# Tuning a nanobody against a SiaC family protein

The target is a SiaC family regulatory phosphoprotein domain-containing protein from Bacteroidota, possibly just one domain of it. The site is mostly helical and mixes hydrophobic side chains with charged ones, many of them acidic.

Target sequence: MSIEQTDTIDIITISPEGELVLTISDHLSWEEDEHLSLLEDKINTYLEFLEGEQLLEEYPAAKEHPLVINVALQFEPPEQAIHFLTQAMKVITDAGIGFHWRVVSDQ

Starting nanobody: QVQLVESGGGLVQPRGSLRLSCAASGFTSRIILMSWYRQAPGKEREMVSTIIVRSGGTNYSDSVKGRFTISRDNAKNTVYLHMNSLKPEDTAVYYCNAETLRDDPWGQGTQVTVSS

In silico complex, binder last:
Amino acid sequence: MSIEQTDTIDIITISPEGELVLTISDHLSWEEDEHLSLLEDKINTYLEFLEGEQLLEEYPAAKEHPLVINVALQFEPPEQAIHFLTQAMKVITDAGIGFHWRVVSDQ
Amino acid sequence: QVQLVESGGGLVQPRGSLRLSCAASGFTSRIILMSWYRQAPGKEREMVSTIIVRSGGTNYSDSVKGRFTISRDNAKNTVYLHMNSLKPEDTAVYYCNAETLRDDPWGQGTQVTVSS
Repeated sequence: MSIEQTDTIDIITISPEGELVLTISDHLSWEEDEHLSLLEDKINTYLEFLEGEQLLEEYPAAKEHPLVINVALQFEPPEQAIHFLTQAMKVITDAGIGFHWRVVSDQ
Repeated sequence: QVQLVESGGGLVQPRGSLRLSCAASGFTSRIILMSWYRQAPGKEREMVSTIIVRSGGTNYSDSVKGRFTISRDNAKNTVYLHMNSLKPEDTAVYYCNAETLRDDPWGQGTQVTVSS
């Protein structure tokens, strides 16, 4: 499953606003004990890719575009997950990278 | 899980220079960015400078631009604040901060005093 493969980038797109958007595909139920730990590992992989030297080698357009991480959740996050996502958004935006999440209902 | 220890503060004359150090220990691979803040007597704590650990990208408050430089030694997990052209208004306790996906630990602070 995409989130369970914590060492990969699931989806890379260019938004209508011209942002380079890296999307995490998160299909896990929040009843899974390991869900937040896997999501944390996945986000760290994305940050390493976006802050590393290889980004411009693989995606030269990133030089000219704002960078965004998007988390596509299948299930509504409980309060604990919202606290994690809120802290993640704070630190990632402080590092100059956009961050948001949304629940994708047509799965 | 991450501990921060500042050092290098002291008494310095105006237009002098000083280097602060912040040594990080524990789970340092989780640190996304490190910052220097300061708090003068009777004032709120304010950001001085920030460095993004992996990219080396830096940012400075307007009050210190051109005088202060933040840097990081990756091998030592240590962040420095090189302060030049010091002024009495730079007198404050300087705090190191780290940010991770889970928390924002702080050091205990180091005093910098610029006297005439």

Every structure and binding effect here is computed, and nothing is measured. Numbering is sequential along each chain, and all substitutions fall in the nanobody's binding loops, CDR1 to CDR3.

## Arg54 to Phe, Asp104 to Arg

Q: What do an aromatic ring in CDR2 and a charge reversal in CDR3 do?

A: Computed binding goes down. Phe54 reaches target Ala95 and Ile97 but gives up arginine's salt bridge to Glu51. Arg104 loses aspartate's bonds to target Gln87 and Lys90. Either loss could matter.

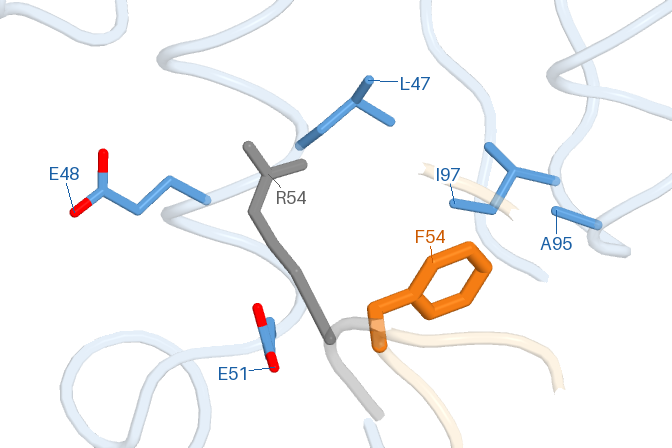
Arg54 to Phe near target Glu51, Ala95 and Ile97, with the old side chain gray, the new one orange and target residues blue. These views use one predicted model apiece and draw its polar contacts as dashes; the text follows the consensus of the predictions, so the two can differ.

## Glu99 to Trp, Thr100 to Val, Leu101 to Phe, Arg102 to Leu

Q: How does a more hydrophobic CDR3 fare?

A: It ranks far worse than the start and cannot be placed reliably on the target. Removing the side chains that pair with target Lys90 and Glu40 may contribute, as may the added bulk.

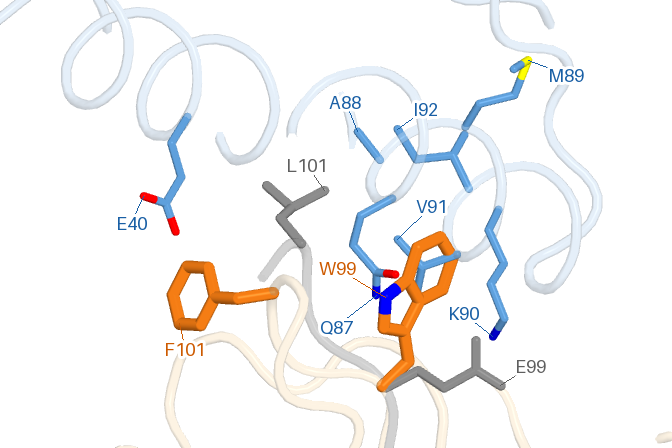
Leu101 to Phe and Glu99 to Trp, overlaid on the earlier pose near target Glu40, Lys90 and Val91.

## Arg54 to Ile

Q: What about isoleucine alone at this CDR2 position?

A: This substitution is predicted to boost binding. Ile54 still touches target Glu51, so the salt bridge appears dispensable. In CDR1, Ser29 gains a hydrogen bond to target Glu40 and Arg30 settles against target Asn44 and Glu48. The mutant becomes the best design so far.

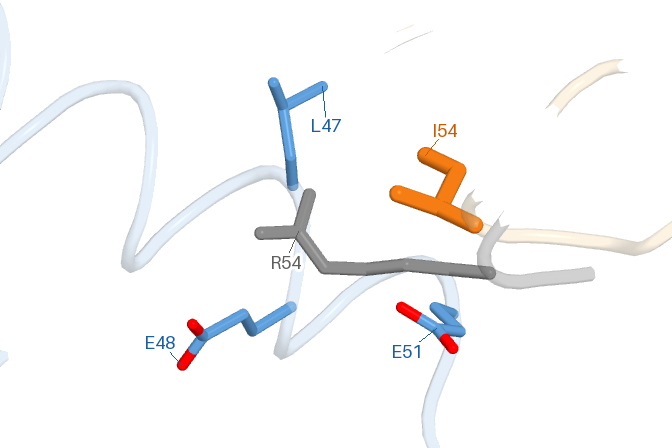
Arg54 to Ile beside target Leu47, Glu48 and Glu51.

## Ser29 to Thr, Arg30 to Tyr, Leu33 to Thr, Arg102 to Phe

Q: What follows from three CDR1 substitutions and one in CDR3?

A: The mutant scores below the best design so far. Tyr30 lies along target Asn44, Leu47, Glu48 and Glu51, but Thr33 drops leucine's contacts with target Asp94 and Ala95. Salt bridges to target Glu40, Glu48 and Lys90 also disappear, perhaps outweighing the new packing.

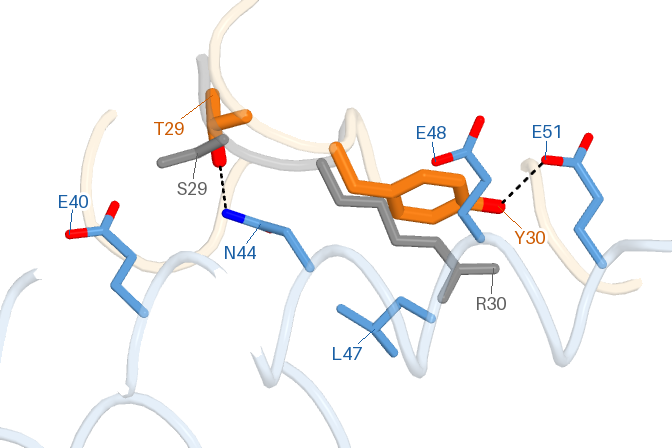
Arg30 to Tyr and Ser29 to Thr near target Asn44 and Glu48, with the old binder overlaid on the new pose.

## Ile54 to Arg, Asp103 to Gln

Q: What if arginine returns to CDR2 while CDR3 loses an acid?

A: The predicted loss is large. Arg54 touches target Glu51, but the CDR1 contacts that arrived with isoleucine vanish. Gln103 only grazes target Gln87, where aspartate made a backbone hydrogen bond.

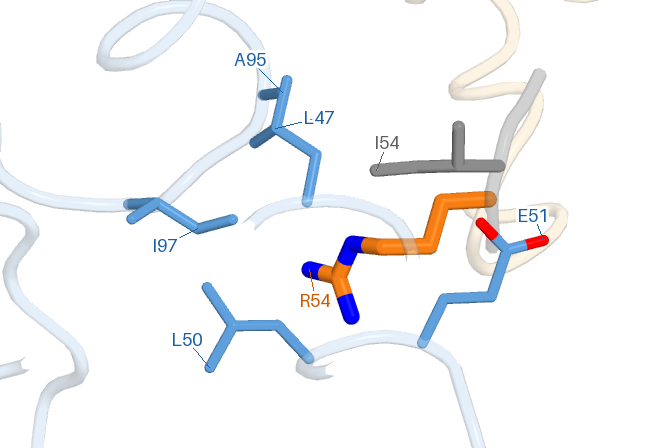
Ile54 to Arg among target Leu47, Leu50, Glu51 and Ile97.

## Arg30 to Lys, Ile54 to Tyr, Leu101 to Phe, Asp103 to Glu

Q: How do two aromatic rings and two charge-preserving swaps compare?

A: They rank worse. Tyr54 hydrogen-bonds to target Asn44, and Phe101 adds target Leu47 and Val91 to its neighbours. However, Lys30 lacks the salt bridge to target Glu48, and Glu103 loses the backbone bond to target Gln87. Broader contact need not mean a better fit.

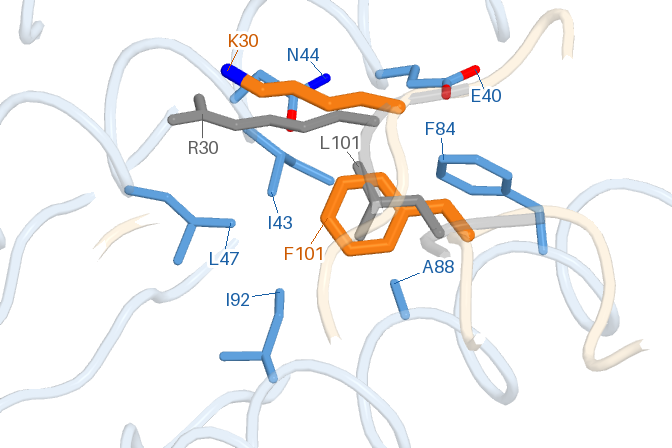
Leu101 to Phe and Arg30 to Lys near target Ile43, Asn44 and Leu47.

## Ser55 to Arg

Q: Does a long, positive side chain here in CDR2 make a difference?

A: Computed binding is about unchanged. Serine has no steady partner, whereas Arg55 reaches target Ile97. Meanwhile Ile54 leaves target Glu51 and Asp103 loses its bond to target Gln87, possibly offsetting this. The best design so far keeps serine.

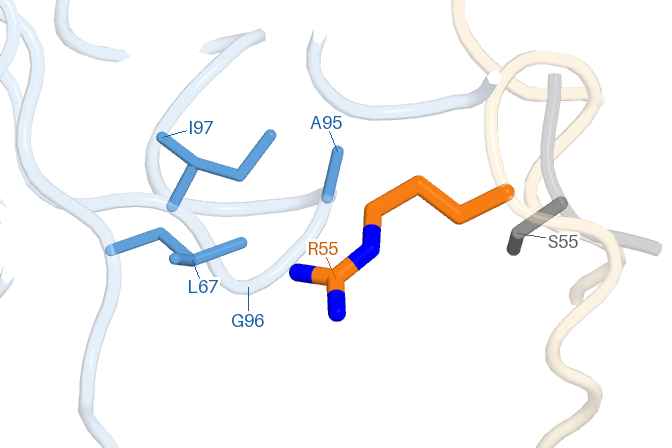
Ser55 to Arg near target Leu67, Ala95 and Ile97.

## Arg30 to Ala, Leu101 to Ile

Q: What comes of trimming a CDR1 side chain and moving a branch in CDR3?

A: Computed binding goes down sharply. Ala30 touches target Leu47 but cannot pair with Glu48, and Ile101 loses target Phe84. Binder Glu99 also parts from target Lys90 and Val91. Neither substitution can be blamed alone.

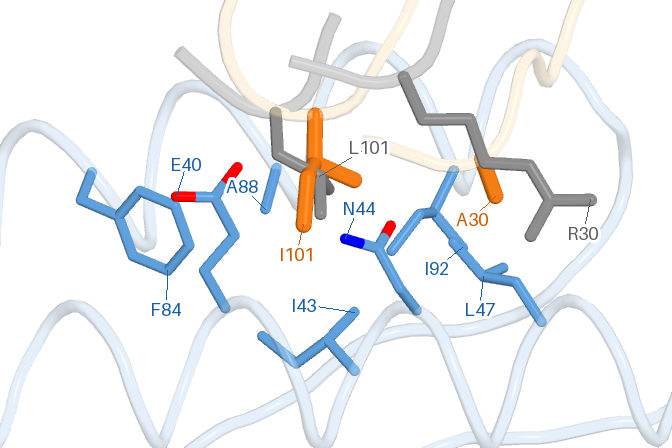
Leu101 to Ile and Arg30 to Ala near target Ile43, Leu47 and Phe84.

## Glu99 to Arg, Asp104 to Glu

Q: What happens when one CDR3 acid turns basic and another lengthens?

A: The mutant ranks about level and is not kept. Position 99 trades its salt bridge with target Lys90 for one with Asp94, formerly a like-charged neighbour. Glu104 holds neither target Gln87 nor Lys90, so gains and losses may cancel.

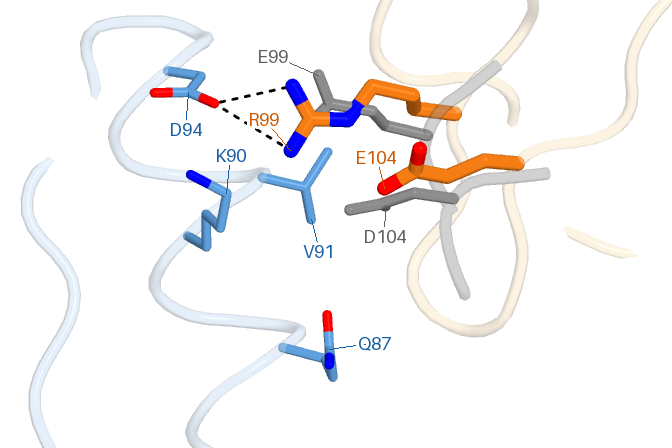
Glu99 to Arg and Asp104 to Glu beside target Gln87, Lys90 and Asp94.

## Glu99 to Asp

Q: Does shortening this CDR3 acid by one carbon matter?

A: It is predicted to diminish binding greatly. Asp99 still touches target Val91 but loses the salt bridge to Lys90, and binder Asp104 releases target Gln87 and Lys90. Position 99 seems to need enough length to reach an opposite charge.

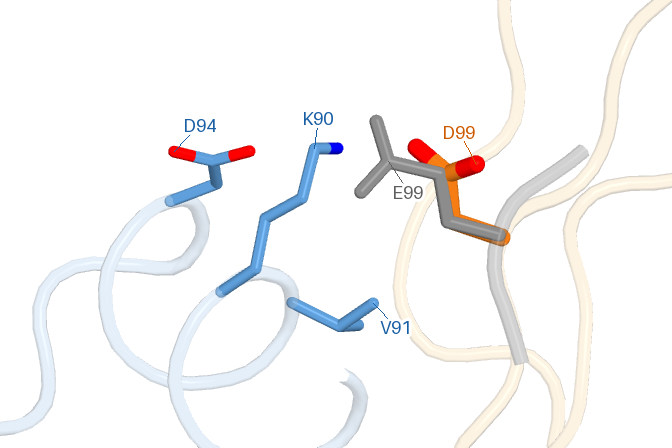
Glu99 to Asp beside target Lys90, Val91 and Asp94.

## Arg30 to Phe, Ile52 to Ala, Glu99 to Arg, Asp104 to Thr

Q: Where does this combination across all three loops land?

A: It scores above the best design so far and replaces it. Phe30 exchanges a salt bridge for packing along target Leu47, Glu48 and Glu51, plus a backbone hydrogen bond to Asn44. Arg99 pairs with target Asp94, Ala52 keeps contact with target Ala95, and Thr104 has no steady partner.

Elsewhere, Ile54 reaches target Leu50 and Ile97, and binder Arg72 pairs with target Glu51. Better cover of the hydrophobic surface may explain the predicted gain, though no single substitution earns the credit.

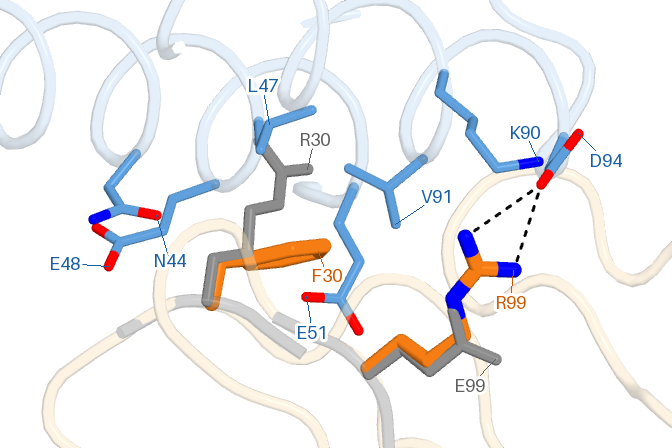
Arg30 to Phe and Glu99 to Arg near target Leu47 and Asp94, with the old binder overlaid on the new pose.

## Ser55 to Arg, Asp103 to Leu

Q: How does Arg55 fare in this background, alongside a leucine in CDR3?

A: Computed binding goes up, and both substitutions are carried forward. Where serine only brushes target Ala95, Arg55 rests on target Leu67 and hydrogen-bonds to the backbone of Ala62 and His65. Arginine suits this job, with hydrogen-bond donors on a long tether. Position 103 has no steady contact before or after, which points to Arg55 without isolating it.

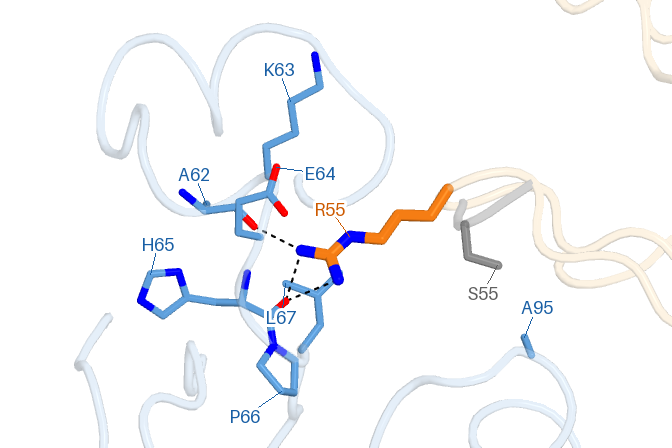
Ser55 to Arg near target Ala62, His65 and Leu67.

## Leu33 to Tyr, Ile54 to Asp, Leu101 to Phe, Arg102 to Lys

Q: What do two rings, an acid and a lysine do across the loops?

A: The mutant ranks far worse, with no dependable binding pose. Plausibly, Asp54 is ill suited to isoleucine's place among target Leu47, Leu50, Ile97 and acidic Glu51. The rings may also crowd spaces that leucine fits.

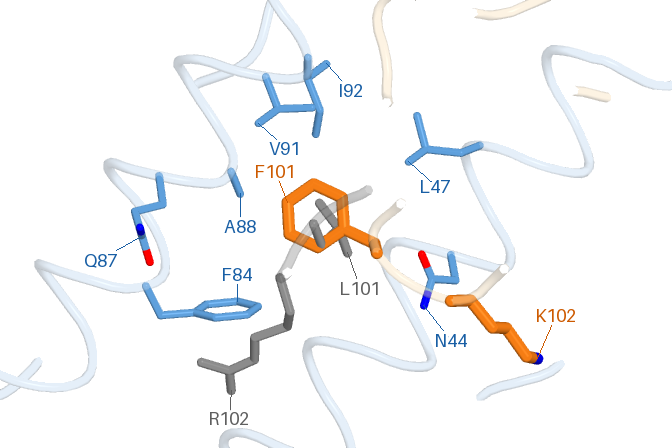
Leu101 to Phe and Arg102 to Lys with target Phe84, Ala88 and Ile92.

## Ser29 to Asp, Phe30 to Arg, Ile54 to Arg, Arg99 to Glu

Q: What if three starting residues return, with a new acid in CDR1?

A: A large predicted loss follows, and the pose shifts. Arg30, Arg54 and Glu99 form salt bridges with target Asp41, Glu51 and Lys90 respectively, while Asp29 finds no partner. These pairs apparently cannot replace the hydrophobic packing of Phe30 and Ile54, or Arg55's lost bonds to the target backbone.

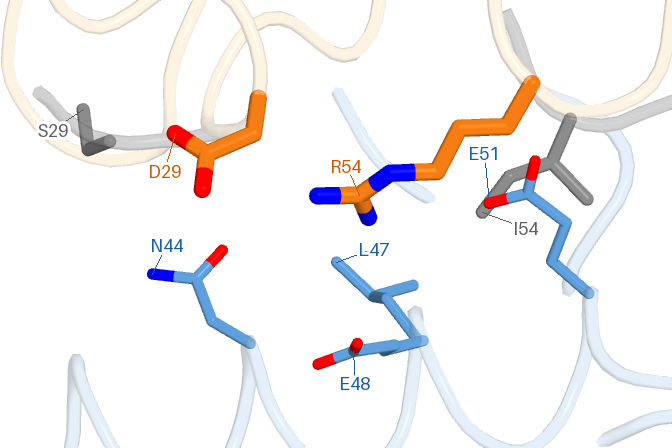
Ile54 to Arg and Ser29 to Asp near target Asn44 and Glu51, with the old binder overlaid on the new pose.

## Leu33 to Pro

Q: What does proline do at the end of CDR1?

A: Computed binding goes far down, and the pose becomes uncertain. Leu33 lies against target Asp94 and Ala95. Proline has less reach and lacks a backbone hydrogen-bond donor, so it may disturb both this contact and the local fold.

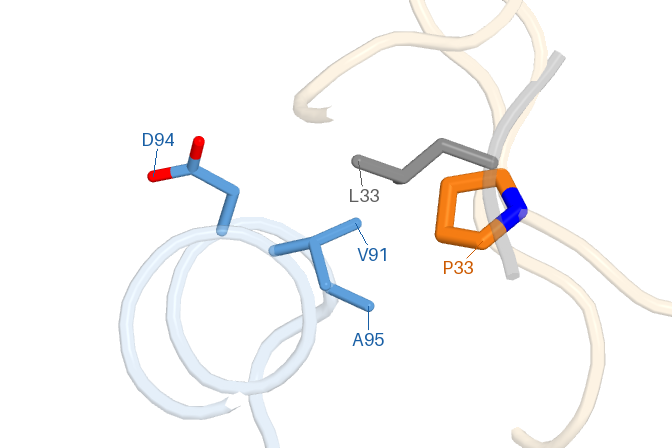
Leu33 to Pro, overlaid on the earlier pose near target Val91, Asp94 and Ala95.

## Ile54 to Leu, Arg55 to Tyr

Q: How does CDR2 respond to leucine and tyrosine side by side?

A: The mutant scores far below the best design so far. Leu54 loses target Leu47. Tyr55 touches target Leu67, Gly96 and Ile97 but lacks arginine's hydrogen bonds to the backbone. Either change could be responsible.

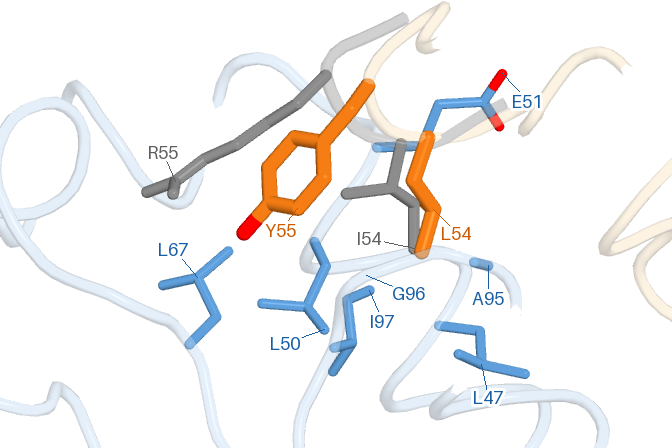
Ile54 to Leu and Arg55 to Tyr near target Leu47, Leu67 and Ile97.

## The final design and what this target wants

The overall best carries Arg30 to Phe, Ile52 to Ala, Arg54 to Ile, Ser55 to Arg, Glu99 to Arg, Asp103 to Leu and Asp104 to Thr. It ranks far better than the start, and its interface is predicted with confidence.

Final nanobody: QVQLVESGGGLVQPRGSLRLSCAASGFTSFIILMSWYRQAPGKEREMVSTIAVIRGGTNYSDSVKGRFTISRDNAKNTVYLHMNSLKPEDTAVYYCNARTLRLTPWGQGTQVTVSS

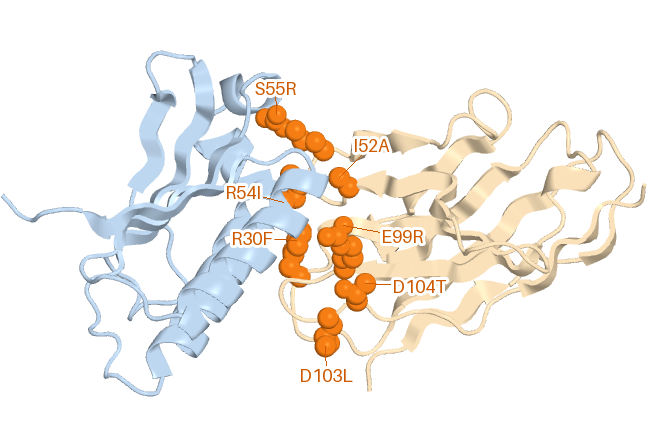
The whole final complex, with the target pale blue, the binder pale orange and side chains that differ from the start as orange spheres.

The predictions favor a hydrophobic centre. Binder Phe30, Ile32 and Ile54 together cover target Leu47, Leu50, Val91 and Ile97. Leu33 rests on target Ala95, and Leu101 fits among target Ile43, Ala88 and Ile92.

Around that centre they favor long, charged side chains: Arg99 for target Asp94, Arg102 for target Glu40, and Arg55 when it can reach the target backbone at Ala62 and His65. Binder positions 103 and 104 need not be acidic in this final setting.

They disfavor proline at binder position 33, a short acid at 99 and arginine at 54. Every mutant replacing Leu101 or Arg102 also ranks worse, though always with other substitutions present. Acidic as this site is, the predictions argue against trading its hydrophobic packing for extra salt bridges.